The target is signal recognition particle 19 kDa protein.

Target sequence: MAGATTAASPADKERFICIYPAYLNNKKTIAEGRRIPIDKAVENPTSTEIQDVCAAVGFNVLLEKNKMYPREWNRDVQYRGRVRIQLKQDDGNPCLPQFPTRKSVMLYAAETIPKLKTRTQKIGSNDQSLQQGEGGKKGL

Starting minibinder sequence: SEADIVRGQIAEVQRQMRELLPVTDAYVARYGLSESSDAKRTEDRLHDETQVLRDRLYALEAELAALQ

In silico complex, binder last:
């Protein structure tokens, strides 16, 4: 039933592109799926990270969590997933003029993923102020 | 035995997957840098066929584990 899609939906349209994590992964060879130069690639990107960076710039993004690149044998969740991105509008023009090709999107995603908060650990630690010795001074 | 039947089914799915990979690689080698819609759709279809086989393989592996 929820076979990961509206099975009746033709999600693979000429206007959508497909990006697998392997395409951007500097731990993969070209034969294993990498599609960009290794010095422009990123270590072990996930499909969720690709979704996040592409959605942030304004792409219409569909994440297919249960799809895997054909040469991918590692079943861990971090290697699963396929991201579909609407590259072109119905009239054939790019949805975002700065990204006219799949390669341009892949290079952008690989450059941007290392800058995500989950990778830079710049997330403020609001939790640390919650329990830091509240009972010390403010007794009952 | 039931386990032997399931093992045979696993081997057949694995064979089908191995046969699809060279076809997909040959397509990518010939047309993989093409931005044409037809090339992208064909690549996606071949990848989806591989995913169907993976799902079946995982189901058979679970069935084999349950028989043991």

All structures and shifts in binding described here come from computer prediction, not from laboratory measurement.

## Mutant 1: Q51V

In the starting design, our first parent, Q51 on binder helix 2 rests against target K67 and hydrogen bonds to the backbone of target M68. Any binding penalty from Q51V?

Prediction: Yes, a penalty. The mutant cannot be placed on the target with confidence. Valine is shorter and has no amide, so losing the hydrogen bond is a plausible cause.

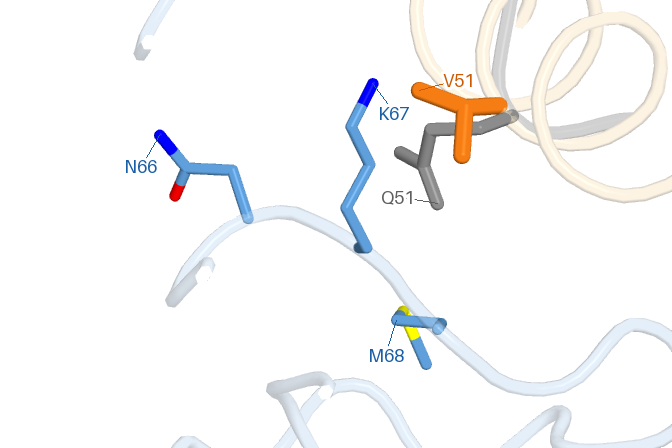
Q51V overlaid on the parent's pose, with the old side chain gray, the new one orange, and target N66, K67 and M68 blue. Throughout, dashed lines are the polar contacts of just the one model drawn; some don't hold up in repeat predictions, and the text doesn't count them.

## Mutant 2: E43I

Binder E43, on helix 2, forms a salt bridge with target R102. Would E43I strengthen how the binder grips the target?

Prediction: No, it weakens the grip. No reliable bound arrangement emerges. Isoleucine cannot pair with a positive charge, which may explain the loss.

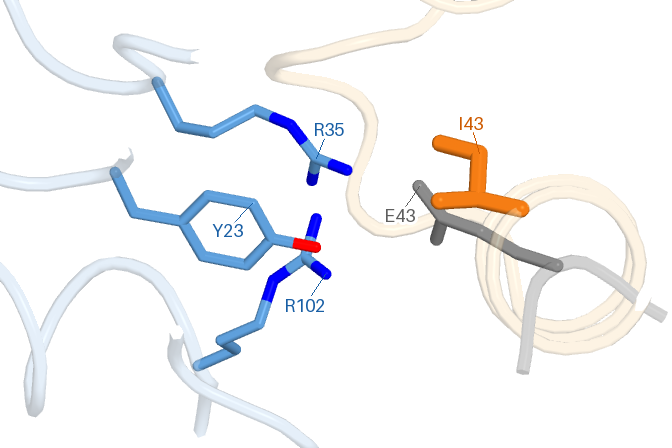
E43I beside target Y23, R35 and R102.

## Mutant 3: E35F

E35, in the binder's loop, only grazes target R102. Does E35F give the target a stronger partner than the parent?

Prediction: No, an equivalent one. The ring lies against target R35, apparently without a net benefit, and the change is not kept.

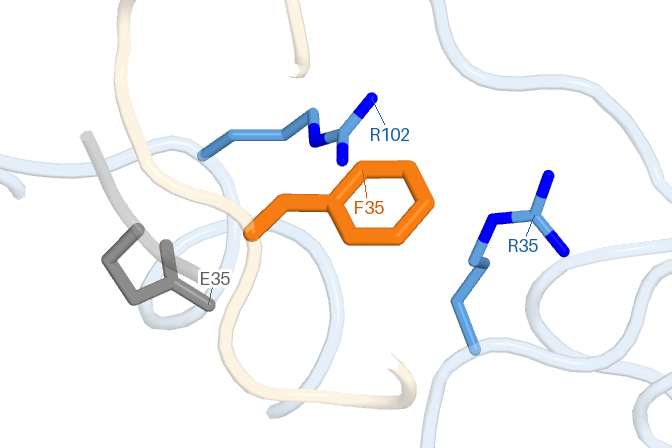
E35F near target R35 and R102, with the parent overlaid on the mutant's pose.

## Mutant 4: L21F

L21, on binder helix 1, sits against target P70 and R71. Any binding penalty from L21F?

Prediction: None, and no bonus either. Phenylalanine still touches target R71 but trades P70 for W73, perhaps an even exchange. The parent keeps leucine.

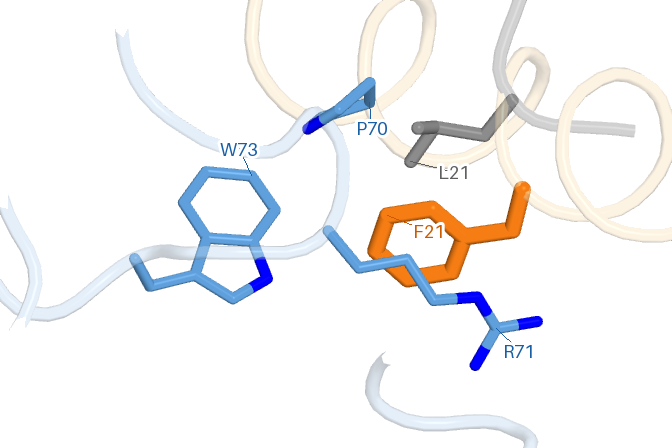
L21F with target P70, R71 and W73.

## Mutant 5: D48Y

D48, on binder helix 2, makes a salt bridge with target R82. Would D48Y tighten the binder's hold?

Prediction: No, it loosens the hold. The mutant's position on the target is uncertain. Replacing a small acid with a bulky neutral ring probably costs a useful charge pair.

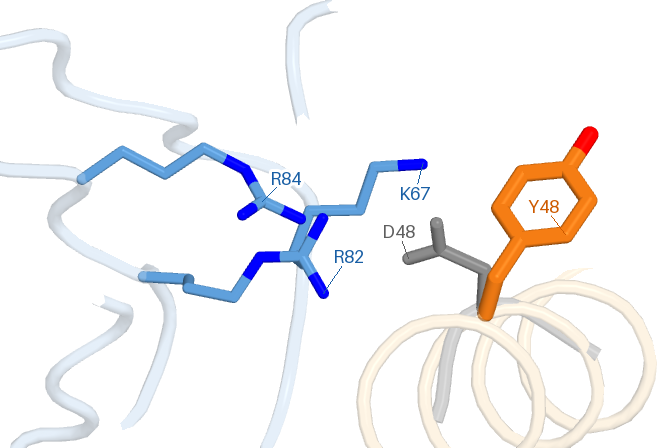
D48Y overlaid on the parent's pose, near target K67, R82 and R84.

## Mutant 6: H47P

H47, on binder helix 2, nestles among target Y20, Y69 and P70 and hydrogen bonds to Y20. Does H47P make the binder a stronger partner?

Prediction: No, a weaker one. There is no dependable pose to inspect. Proline cannot replace histidine's hydrogen bond and tends to disrupt helices, and either effect could contribute.

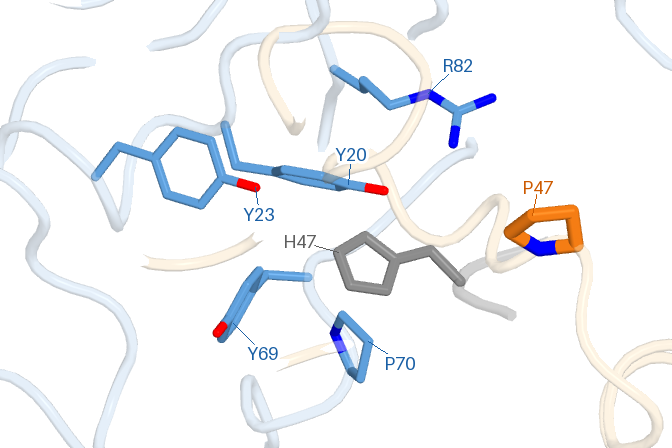
H47P overlaid on the parent's pose, with target residues including Y20, Y69 and P70.

## Mutant 7: T50F

T50, on binder helix 2, touches target P70. Does T50F carry a binding penalty?

Prediction: None; it brings a large bonus, and this mutant becomes the parent. F50 meets the same proline, while binder L33 gains contact with target K103. Aromatic rings often pack well against proline, so a broader nonpolar contact may account for the gain.

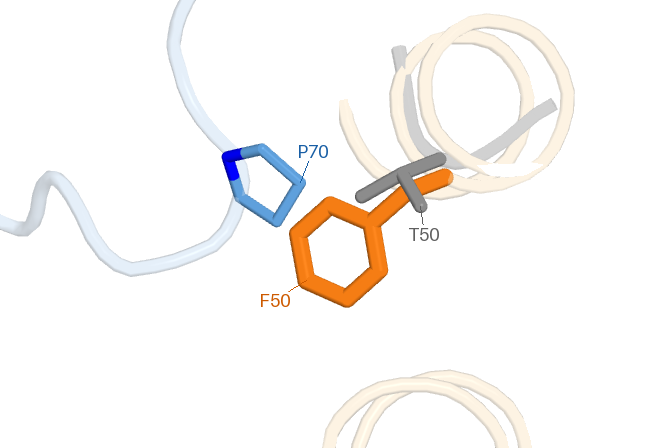
T50F next to target P70.

## Mutant 8: D25Y

D25, on binder helix 1, forms a salt bridge with target R71. Would D25Y strengthen the new parent's grip?

Prediction: No, it weakens the grip greatly. The mutant finds no convincing placement. Tyrosine lacks the negative charge that pairs with arginine, suggesting that this bridge is an important anchor.

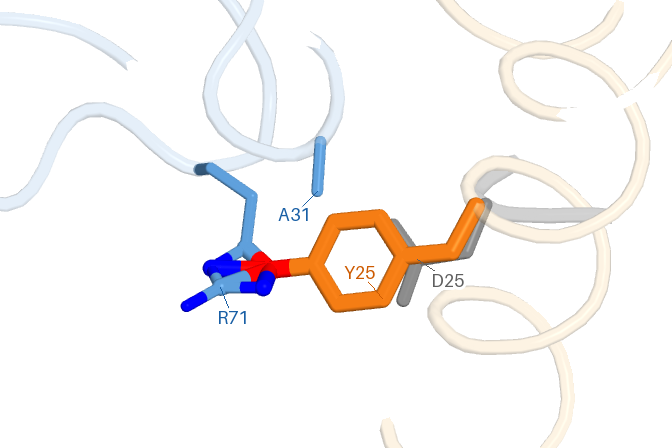
D25Y with target A31 and R71.

## Mutant 9: L21F alongside F50

Binder L21 still contacts target P70 and R71. With F50 now present, does L21F give the target a stronger partner than the parent?

Prediction: No, a weaker one. The ring again touches target R71 and W73, so these contacts do not explain why a formerly neutral change now hurts. Two phenylalanines in this region may be harder to accommodate than one.

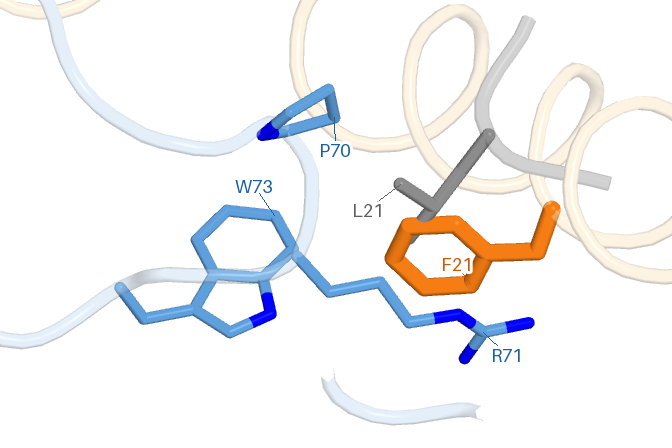
L21F beside target P70, R71 and W73.

## Mutant 10: E43S

In this parent, binder E43 hydrogen bonds to target Y23 and forms salt bridges with target R35 and R102. Any binding penalty from E43S?

Prediction: Yes, a heavy penalty. No trustworthy bound structure results. Serine is uncharged and probably too short to maintain this polar network.

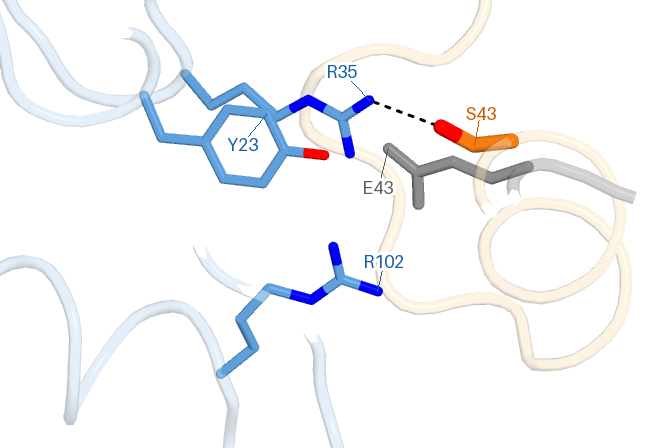
E43S near target Y23, R35 and R102.

## Mutant 11: D44L

D44, on binder helix 2, makes a salt bridge with target R84. Would D44L strengthen how the binder grips the target?

Prediction: Yes, it strengthens binding, and the change joins T50F in the parent. L44 packs against target C18 and R84. Binder E35 gains a hydrogen bond to the backbone of target K103, binder S37 meets target E14, and binder L33 leaves K103. Nonpolar packing, together with these adjustments, seems to outweigh the lost bridge.

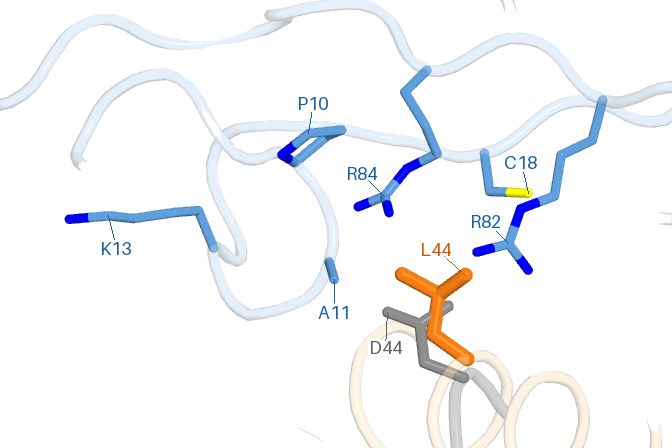
D44L among target residues including C18, R82 and R84.

## Mutant 12: L21S

Binder L21 continues to lean on target P70 and R71. Does L21S offer the target a stronger partner?

Prediction: No, a far weaker one. Serine only brushes target R71, and binder V28 and S37 lose touch with target R35 and E14, respectively. The small polar side chain probably leaves a gap that leucine fills well.

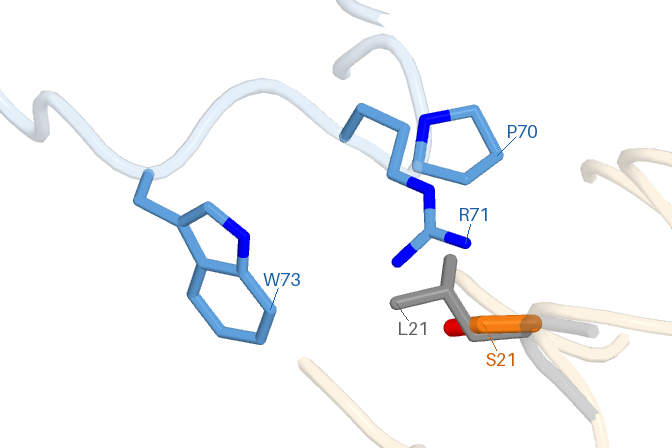
L21S with target P70, R71 and W73.

## Mutant 13: E43N

Binder E43 now has a hydrogen bond to target Y23 and a salt bridge with target R102. Is there a binding cost to E43N?

Prediction: Yes, there is a cost. N43 makes no lasting target contact, probably because it is shorter and neutral. Binder T24 and D25 gain packing against target P70 and R71, but binder M17, V28 and E35 part from target W73, R35 and T101, respectively.

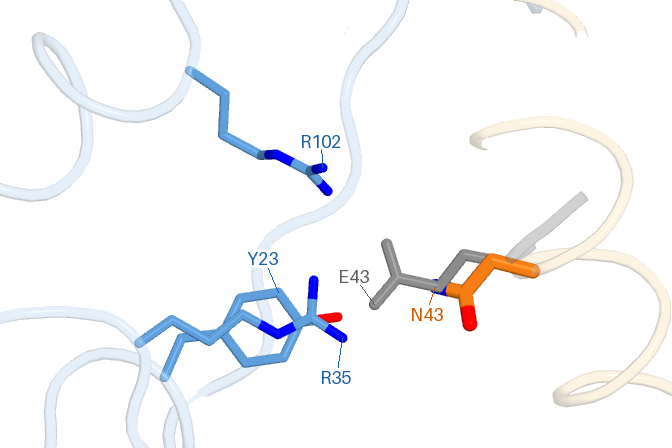
E43N beside target Y23, R35 and R102.

## Mutant 14: E43W

The parent retains E43 and its links to target Y23 and R102. Would E43W improve the grip?

Prediction: No, it weakens the grip sharply. Tryptophan reaches target C18 and Y20, while binder M17, V28 and E35 lose the same contacts as with asparagine. Added bulk appears to be a poor substitute for glutamate's charge and hydrogen bonding.

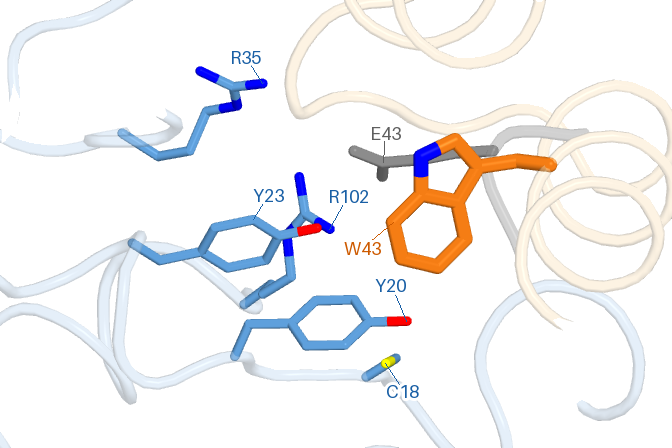
E43W with target C18, Y20, Y23, R35 and R102.

## Mutant 15: E43P

Binder E43 again starts out paired with target Y23 and R102. Does E43P give the target a stronger partner than the parent?

Prediction: No, a much weaker one. P43 has no stable target contact, and the binder shifts. Its loop loses the contact from L33 to target R35, and those from E35 to target T101 and the R102 backbone. Proline likely adds helix distortion to the loss of charge.

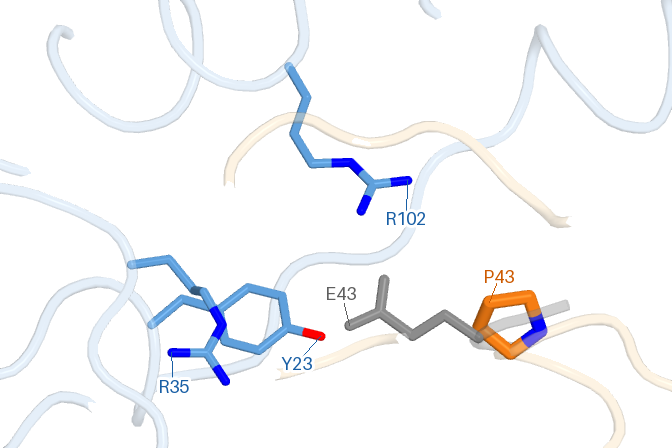
E43P near target Y23, R35 and R102.

## Mutant 16: Y58W

Y58, on binder helix 2, lies against target R75. Any binding penalty from Y58W?

Prediction: None, and no bonus either. Tryptophan touches target M68, R75 and R80, and binder R54 gains a hydrogen bond to the M68 backbone. Why the extra contacts bring no clear benefit is not evident. The parent keeps tyrosine.

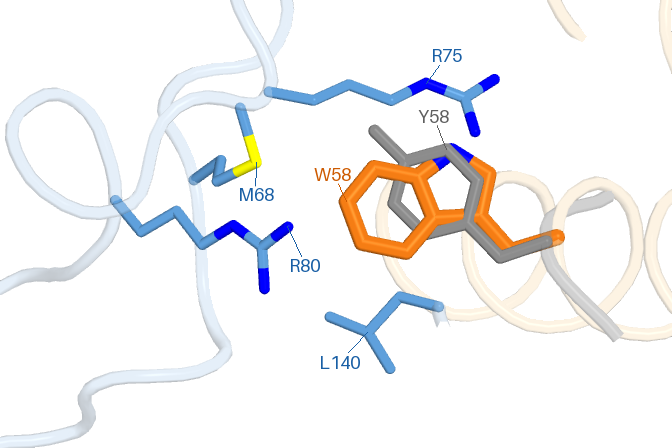
Y58W with target M68, R75, R80 and L140.

## Mutant 17: K40Q

K40, on binder helix 2, makes only glancing contact with target I17, L87 and R102. Would K40Q strengthen the binder's hold?

Prediction: Yes, it strengthens binding greatly, and this mutant becomes the parent. Q40 settles against target R102, and the backbone of binder G32 hydrogen bonds to target R35. Removing a positive charge near R102 may relieve repulsion. The gain comes even though binder M17 leaves target W73 and binder E43 loses its bonds to target Y23 and R102.

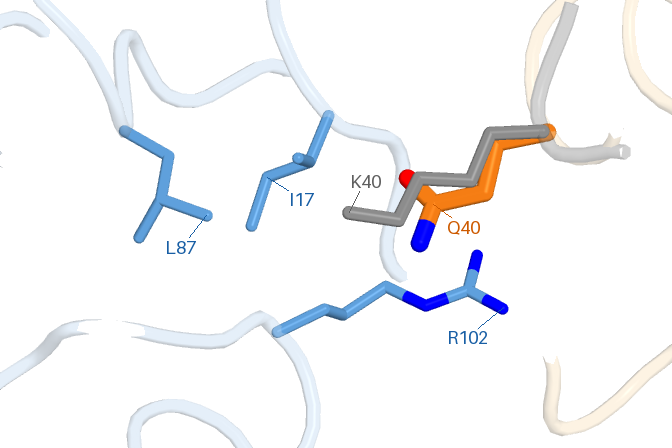
K40Q beside target I17, L87 and R102.

## Mutant 18: E61D

E61, toward the end of binder helix 2, forms a salt bridge with target R75. Does E61D make the binder a stronger partner?

Prediction: No, an equivalent one, so the change is not kept. The shorter acid has no persistent target contact, while binder F50 picks up target W73. The bridge may matter little, or the new packing may offset its loss.

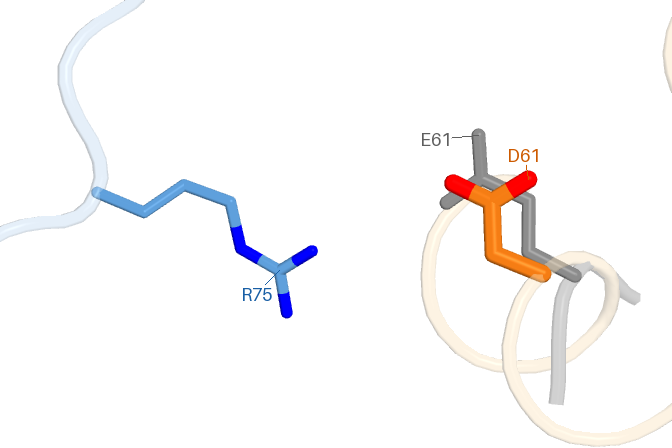
E61D with target R75.

## The resulting design

The design with the best predicted binding carries K40Q, D44L and T50F. It is expected to bind far better than the starting design, and its interface is modelled with confidence.

Final sequence: SEADIVRGQIAEVQRQMRELLPVTDAYVARYGLSESSDAQRTELRLHDEFQVLRDRLYALEAELAALQ

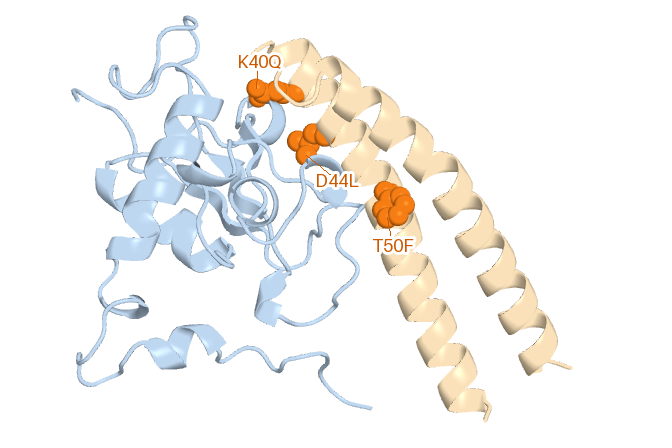
The whole final complex, with the target pale blue, the binder pale orange, and the changed side chains Q40, L44 and F50 as orange spheres.

## What this target wants

The predictions favor acidic binder residues facing the target's arginines: D25 for R71, D48 for R82, and E43 for R35 or R102. Every replacement tried at these positions lowers predicted binding. Not every salt bridge needs keeping, however. Binder position 44 does better with leucine against target C18, and position 61 tolerates losing its bridge. Near target R102, neutral glutamine is favored over lysine at binder position 40.

Around target P70, the predictions favor close packing from the binder: an aromatic ring at 50, a medium-sized nonpolar leucine at 21, and histidine at 47, which also hydrogen bonds to target Y20. Binder Q51 and R54 use long polar side chains to hold the backbone of that target loop, although no mutant tests R54.

The changes to avoid, by these predictions, are proline within the binder's contact helix, loss of the acids at 25, 43 and 48, valine at 51, and serine at 21, along with phenylalanine there once F50 is present. Larger rings at 35 and 58 make new contacts but offer no clear gain in predicted binding.